Fitting a nanobody to a BrnT family toxin from Leptospira

This site posed a problem of mixed chemistry: a binder had to meet acidic side chains, a hydrophobic patch on a helix and the hydrogen-bonding backbone of a strand, all at once. The target was a BrnT family toxin from Leptospira, and the binder a nanobody, numbered sequentially along its chain rather than by an antibody scheme. All structures were modelled, and every effect came from comparing predicted interfaces, with nothing measured.

Target sequence: MRFEWDIEKERINIQKHDLSFGEALLVFAAPRTIYISDPDHSIGEVREIALGMIENITIAVVIFVDRTQNDEEIKRIISARPASNSEKAQYYSTDI

Starting nanobody: DVQLVESGGGLVQPGGSLRLSCAASESTLSLDDIAWYRQGPGEQRELVAVISTRGRTGYADSVKGRFTISRDNAKNMVYLLMSNLRPEDTAVYYCNRGSNEPWGQGTQVTVSS

This is the structural model for those sequences.
Amino acid sequence: MRFEWDIEKERINIQKHDLSFGEALLVFAAPRTIYISDPDHSIGEVREIALGMIENITIAVVIFVDRTQNDEEIKRIISARPASNSEKAQYYSTDI
Amino acid sequence: DVQLVESGGGLVQPGGSLRLSCAASESTLSLDDIAWYRQGPGEQRELVAVISTRGRTGYADSVKGRFTISRDNAKNMVYLLMSNLRPEDTAVYYCNRGSNEPWGQGTQVTVSS
Repeated sequence: MRFEWDIEKERINIQKHDLSFGEALLVFAAPRTIYISDPDHSIGEVREIALGMIENITIAVVIFVDRTQNDEEIKRIISARPASNSEKAQYYSTDI
Repeated sequence: DVQLVESGGGLVQPGGSLRLSCAASESTLSLDDIAWYRQGPGEQRELVAVISTRGRTGYADSVKGRFTISRDNAKNMVYLLMSNLRPEDTAVYYCNRGSNEPWGQGTQVTVSS
């Protein structure tokens, strides 16, 4: 498994949210990350949401698409932002 | 464009230490965010550690407290200091910007008594 993203979209994301996609990768290494389907925004590709902790930074919402290229799983990062208060409440209320 | 080269791997006994290096192959801008991955025998590549251009760091739970990622922006270098190594840390280690860049050759770390 590896990660990929559009560099220009990352620069816009840093400007908007003070969060790089490299930093956002940490939600995928965290043990308590919650995965949610995002069917309302899934046009052509199925988008998913990772709601998880980026240690020493914040709880984040990371939007991504699962792909496969050359028999390798790839997660393409679309956006990453700090979780809202309601999203933080969802994170802490979910038993894993 | 910019190619990253991994080095510093080797054979080490359990409990030992190694420092891996990730270097840019050209004199362009500072490295972007850098992630270290590893791939053990018959396993998928997994994320190990991340460092941002601003020096924020993060670690996979399996290496937290044992590995330290750092950067020297003046030299375009990123380091992974691995301490208290275990046999489970045996893998080829790769650094990558997380863009659509190809993987480098990696550097082999073998932890064996």

Initially, the nanobody's CDR2 loop faced target Asp18 and Glu23, its Leu47 and Val50 covered the helix bearing Leu25 and Leu26, and CDR3 lay beside the N-terminal strand. Each variant was built on and compared with the best design so far, called the template.

R54K+S99N replaced CDR2 Arg54, which formed salt bridges with target Asp18 and Glu23, and CDR3 Ser99, which rested on target Ile7. The pair was predicted to be advantageous and became the template. Lys54 only grazed Asp18, but Asn99 lay against target Glu4 and Trp5 and hydrogen-bonded to the Trp5 backbone, while binder Asn100 gained a backbone bond to target Phe3. A closer fit to the strand may have outweighed the lost salt bridges, although neither replacement was tested alone.

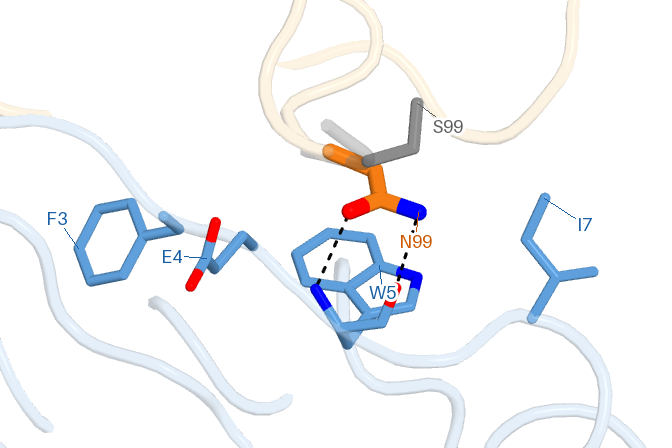
S99N beside target Phe3, Glu4, Trp5 and Ile7, with the old side chain gray, the new one orange and target residues blue. Throughout, dashed lines are the polar contacts of just the one model drawn; some don't hold up in repeat predictions, and the text doesn't count them.

N99S+N100R changed both CDR3 asparagines: Asn99, lying along target Glu4 and Trp5, and Asn100, bonded to target Arg2 and Phe3. This was predicted to be severely damaging. Ser99 bonded to the Phe3 backbone, while Arg100 gave up its predecessor's bonds and leaned on target Ile7, suggesting a poorer alignment of loop and strand.

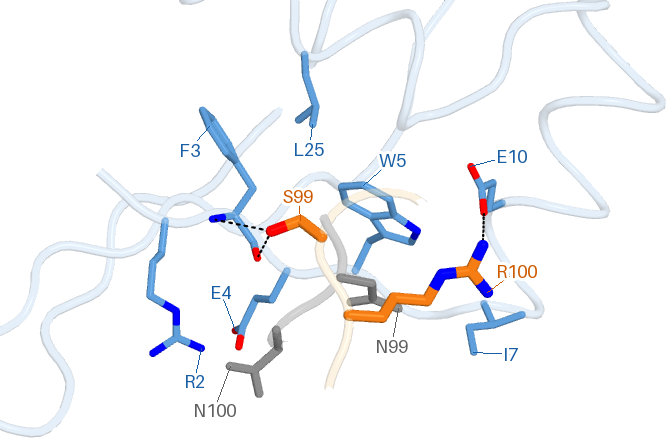
N99S+N100R with target Arg2, Phe3, Trp5 and Ile7.

G98W+N100K altered Gly98, which skimmed target Phe3 to Trp5, and Asn100, which held the same strand. The predicted damage was large, and no reliable binding arrangement emerged. Added bulk may have crowded the loop, but there were no dependable contacts to confirm it.

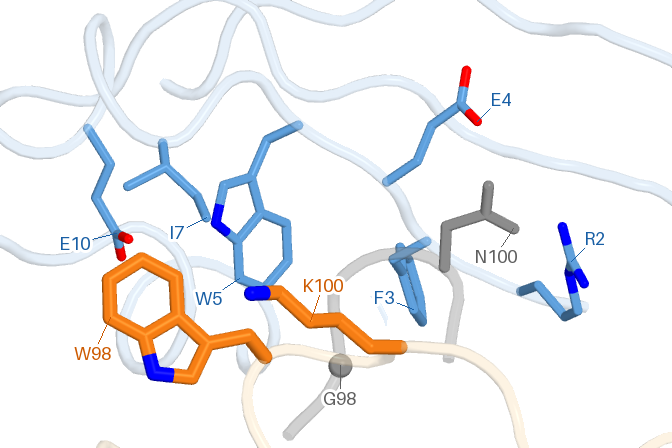
G98W+N100K near target Arg2, Phe3, Glu4 and Trp5.

In D33S+S52G, the old CDR1 Asp33 had bonded to target Ser20 while sitting near the like-charged Glu10, and CDR2 Ser52 had rested against target Glu23. The variant was predicted to be damaging. Ser33 kept the Ser20 bond, but Gly52 scarcely reached Glu23, and binder Lys64 lost its salt bridge to target Glu55. Any relief of repulsion apparently failed to cover these losses.

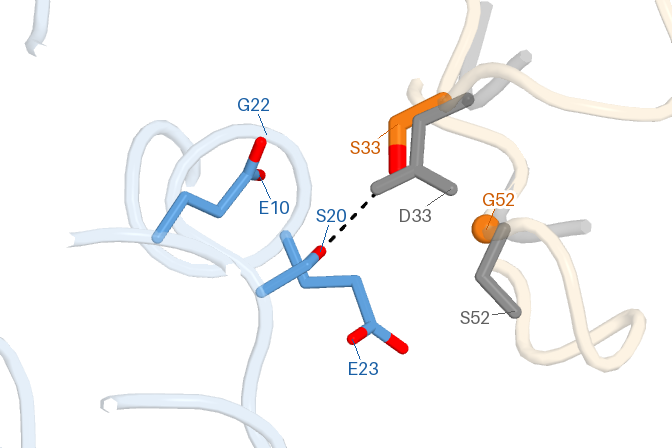
D33S+S52G with target Glu10, Ser20, Gly22 and Glu23.

D33S+N99Q again removed Asp33, the partner of target Ser20, and lengthened Asn99, which bonded to the target Trp5 backbone. Modelling rated it damaging. Ser33 merely touched target Gly22, Gln99 met Trp5 and Ile7 without a hydrogen bond, and binder Asn100 lost its backbone link to target Phe3. One extra methylene may have put the amide out of position.

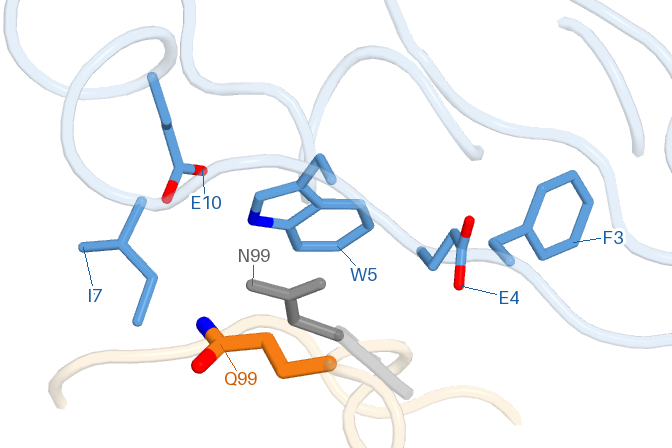
N99Q beside target Phe3, Glu4, Trp5 and Ile7.

R56Y+G98R exchanged CDR2 Arg56, salt-bridged to target Asp18 and Glu23, and Gly98, in light contact with the strand. It was predicted to be tolerated, with no clear change, and the template stayed. The nanobody shifted: Tyr56 settled against target Ile54, Glu55 and Ile57, Arg98 brushed Trp5, and binder framework residues Tyr37 and Gln44 reached target Arg2 and Asp71, respectively. These contacts seemed to compensate for the missing salt bridges.

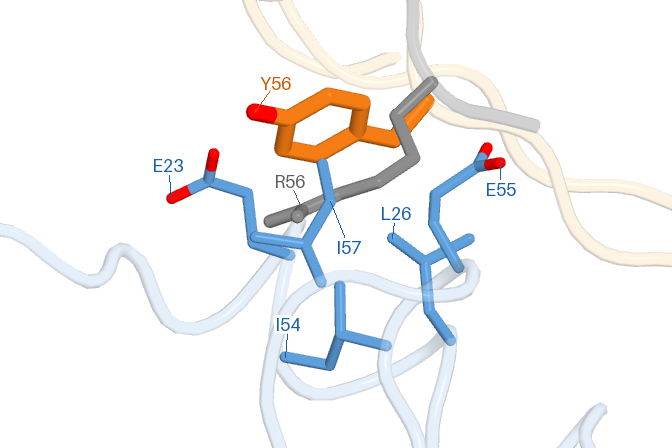
R56Y near target Glu23, Ile54, Glu55 and Ile57, with the old binder superimposed on the new pose.

G58Y+G98P replaced two glycines, one in CDR2 grazing target Leu26 and one in CDR3 skimming the strand. The result was predicted to be severely damaging, with no credible complex. Glycine allows close approach and unusual backbone angles, either of which a tyrosine or a rigid proline could have prevented.

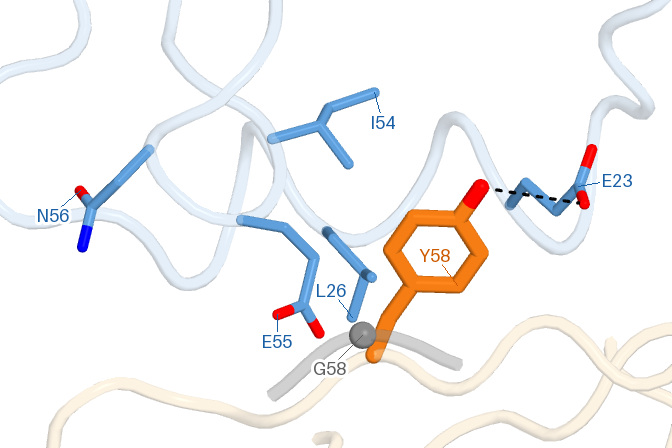
G58Y near target Glu23, Leu26, Ile54 and Glu55.

G58Y+G98K changed the same glycines beside target Leu26 and Trp5, now with a flexible lysine at 98. Again the predicted damage was large, and the nanobody found no dependable position. Since the similar Arg98 had appeared in a tolerated variant, suspicion fell on the shared Tyr58.

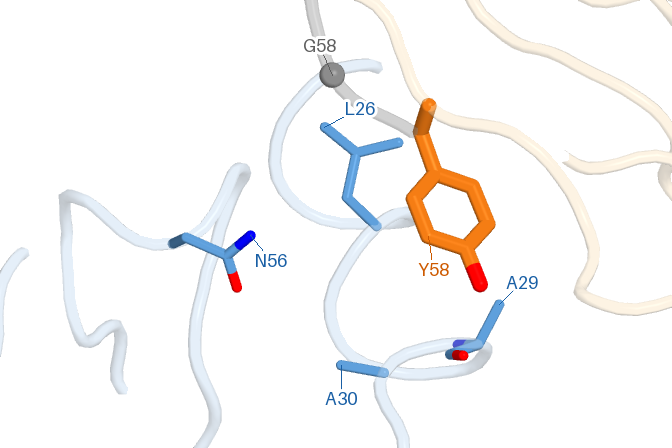
G58Y near target Leu26, Ala29, Ala30 and Asn56.

Y59P+G98D involved two marginal contacts, CDR2 Tyr59 with target Leu26 and Gly98 with the strand. It was predicted to be damaging. In a shifted pose, Pro59 brushed target Ala29, Asp98 lay against Ile7, and binder Leu47 left target Leu26. A carboxylate beside a hydrophobic side chain was plausibly a poor match, though the proline could also have distorted the backbone.

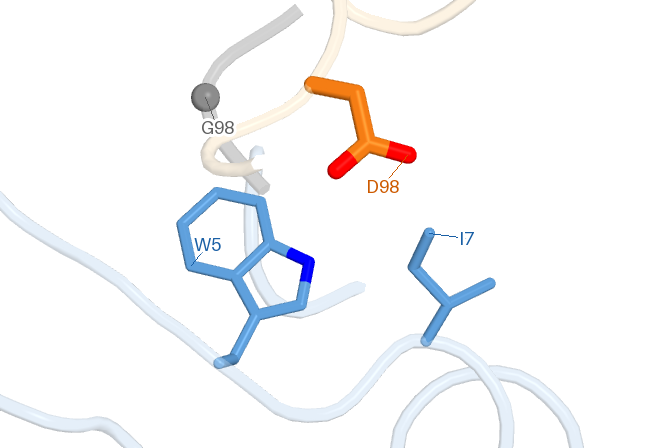
G98D near target Trp5 and Ile7, with the old binder superimposed on the new pose.

V50I+N99V enlarged Val50, seated on target Leu26, and removed the Asn99 amide that bonded to the target Trp5 backbone. The prediction was strongly damaging. Ile50 additionally reached target Gly22, Val99 touched only Trp5, and binder Lys64 left target Glu55. Valine's side chain cannot hydrogen-bond, which may explain part of the loss.

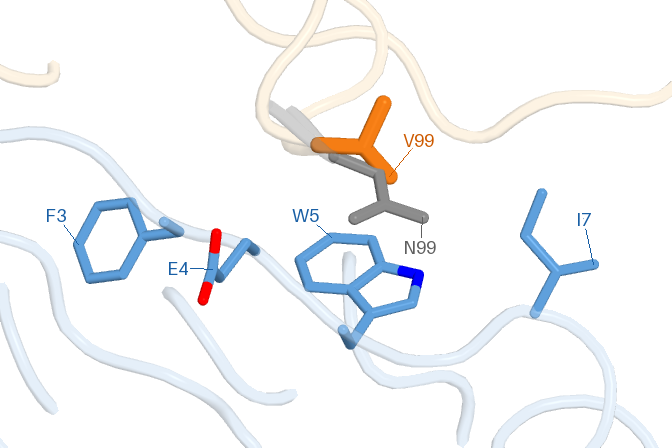
N99V beside target Phe3, Glu4, Trp5 and Ile7.

N99D+N100I replaced both asparagines along the target's Arg2 to Trp5 stretch. Heavy damage was predicted, and no trustworthy complex formed. Aspartate matches asparagine in shape but lacks its hydrogen-bond donor, and might have been repelled by target Glu4; the isoleucine's share was unclear.

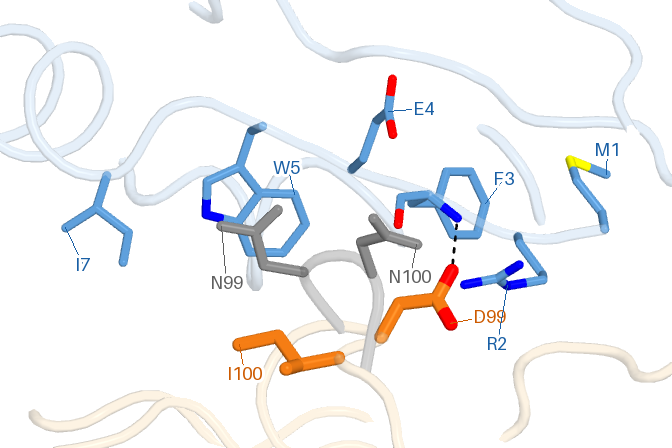
N99D+N100I with target Arg2, Phe3, Glu4 and Trp5.

G58D+Y59K changed two neighbors that both lightly touched target Leu26. This pair was predicted to be damaging. Lys59 made only slight contact, whereas Asp58 met target Leu26, Ile54 and Glu55 and bonded to the Glu55 backbone. That brought two negative charges together, and binder Lys64 lost its bridge to Glu55, probably offsetting the added contact.

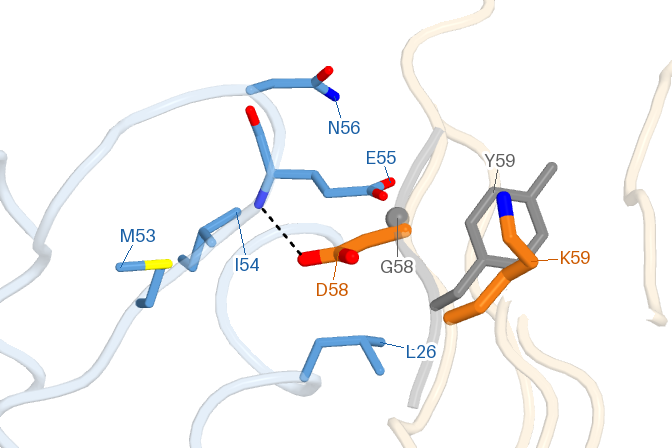
G58D+Y59K with target Leu26, Ile54 and Glu55.

D33H+R97I replaced Asp33, bonded to target Ser20, and CDR3 Arg97, which just reached target Trp5. Predicted to be severely damaging, it yielded no convincing pose. The old contacts were too modest to explain this, and the two residues may also have supported the nanobody's own loops.

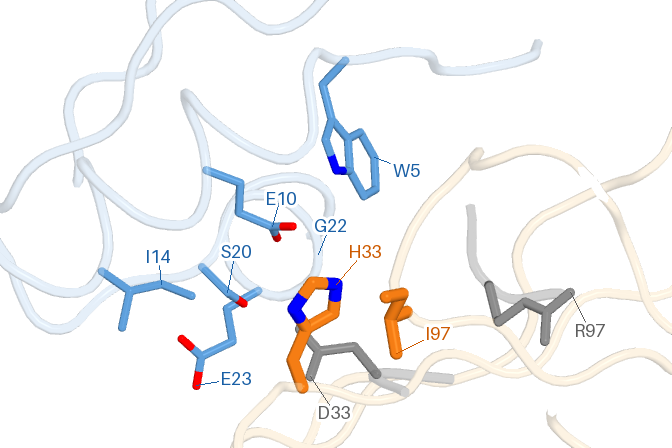
D33H+R97I near target Trp5, Glu10, Ser20 and Gly22.

D33G+N100S shortened Asp33, beside target Ser20 and Glu10, and Asn100, beside target Arg2 and Phe3. Here too the predicted damage was large, with no reliable placement. Every variant lacking Asp33 had fared worse, hinting that it was useful despite the nearby negative charge, although each carried a second replacement.

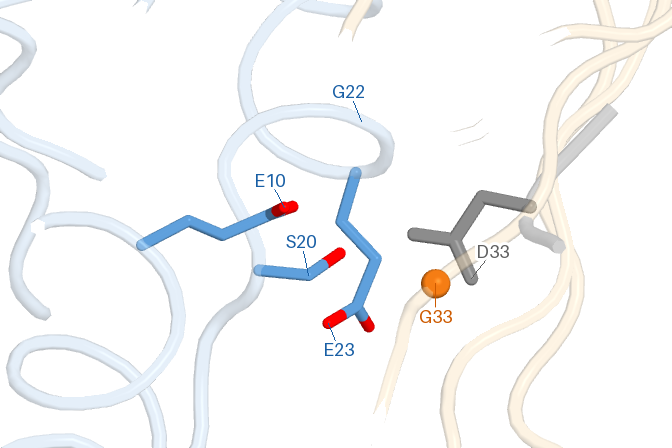
D33G near target Glu10, Ser20, Gly22 and Glu23.

N99S+E101S changed Asn99, against target Glu4 and Trp5, and CDR3 Glu101, which had no steady target contact. It proved damaging in the prediction. The Ser101 backbone bonded to target Arg2, but Ser99 only rested on Trp5, and binder Asn100 lost its backbone bond to target Phe3. Serine again seemed to fit the strand less well than Asn99.

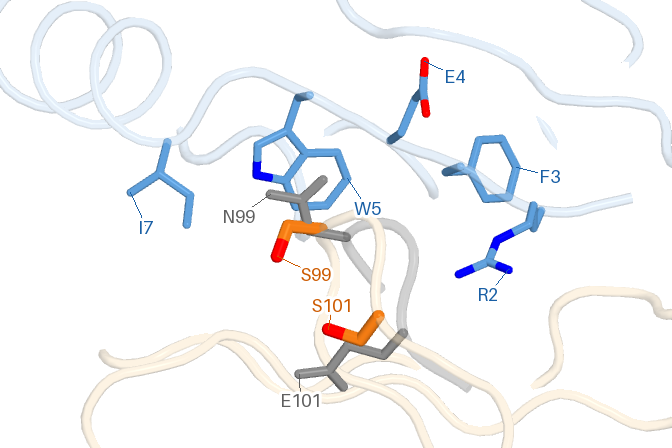
N99S+E101S with target Arg2, Phe3, Glu4 and Trp5.

R56Q+G58P removed the Arg56 bridges to target Asp18 and Glu23 and stiffened position 58, where glycine grazed target Leu26. The combination was predicted to be damaging. Gln56 touched target Ile57, and Pro58 nestled among Leu26, Ile54, Glu55 and Ile57, while binder Asn99 lost target Glu4. As with Asp58, more contact brought no gain, suggesting that this position suited glycine.

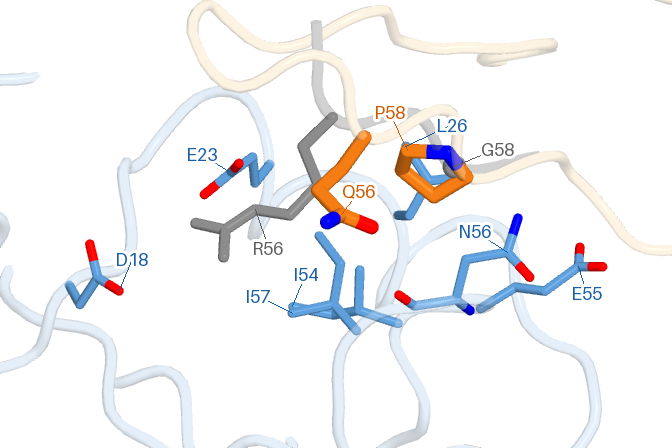
R56Q+G58P with target Asp18, Glu23, Leu26, Ile54 and Ile57.

R56L+N99Q replaced Arg56, paired with target Asp18 and Glu23, and Asn99, bonded to the target Trp5 backbone. The predicted effect was damaging. Leu56 lay against target Ile57, Gln99 again touched Trp5 without bonding, and binder Leu47 and Lys64 lost target Leu26 and Glu55, respectively. The longer amide was a plausible contributor, having appeared in another damaging variant.

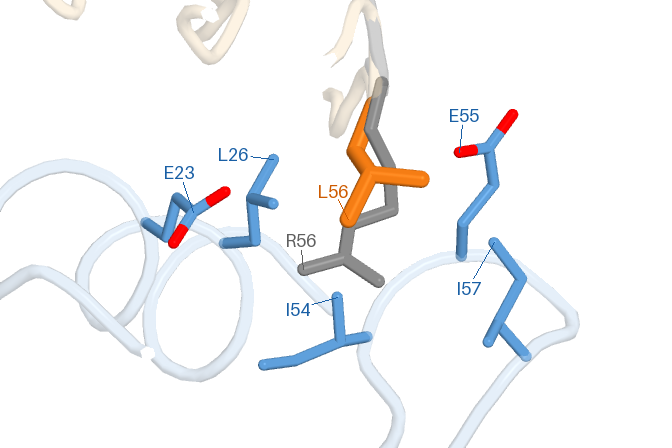
R56L near target Glu23, Leu26 and Ile57, with the old binder superimposed on the new pose.

R56G+N100G stripped the side chains from Arg56, bridged to target Asp18 and Glu23, and Asn100, bonded to target Arg2 and Phe3. This was predicted to be advantageous and became the template. Both glycines made only faint contact, but the nanobody shifted. Its Leu47 left target Leu25 and Leu26, its Tyr37 met target Arg2 and bonded to the Phe3 backbone, and its Gln44 bonded to the target Asp71 backbone. The glycines may have let the framework settle more favorably. The Gln44 bond alone could not explain the gain, since damaging variants had also formed it.

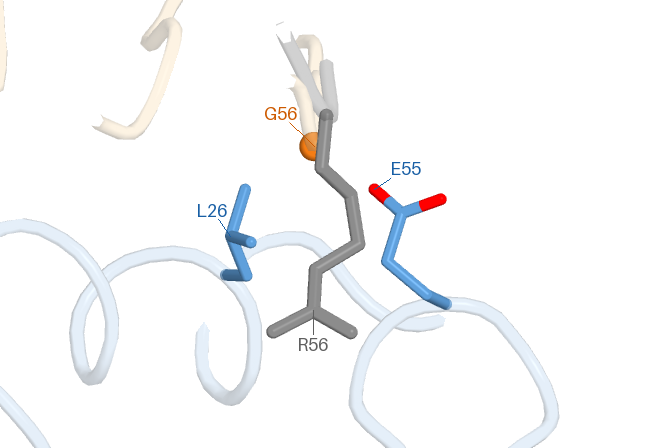
R56G near target Leu26 and Glu55, with the old binder superimposed on the new pose.

The best design overall thus carried R54K+R56G+S99N+N100G. It was predicted to be far better than the start, although its modelled interface was only moderately confident.

Final nanobody: DVQLVESGGGLVQPGGSLRLSCAASESTLSLDDIAWYRQGPGEQRELVAVISTKGGTGYADSVKGRFTISRDNAKNMVYLLMSNLRPEDTAVYYCNRGNGEPWGQGTQVTVSS

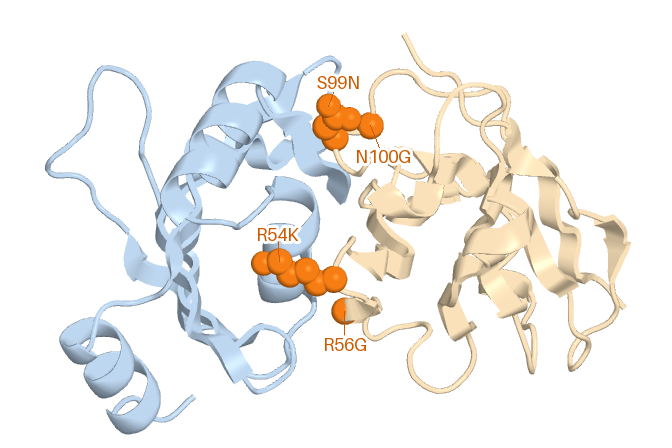
The whole final complex, with the target pale blue, the binder pale orange and side chains that differ from the start as orange spheres.

The predictions favored a binder that engaged the target's backbone through its framework. Binder Tyr37 supplied an aromatic ring and a hydrogen bond at target Arg2 and Phe3, with binder Trp103 also against Arg2. Binder Gln44 offered an amide to the target backbone at Asp71 and Glu73. Binder Arg45 and Leu47 made backbone bonds to target Met1, while their side chains paired with target Glu72 and covered Phe3, respectively.

In the loops, the models favored a compact hydrophobic residue at 50 over target Leu25 and Leu26, and a positive one at 54, where lysine ultimately bridged target Asp18 and Glu23. They also favored Asp33 at target Ser20, a small Ser52 against target Glu23, and the short, neutral amide of Asn99 along target Glu4 and Trp5. Glycine suited binder positions 56, 58, 98 and 100, though Tyr56 and Arg98 were tolerated together. The choices to avoid were side chains at 58, departures from Asp33 or Asn99, and long or branched residues at 100. Because replacements always came in pairs, these preferences remained inferences about individual positions.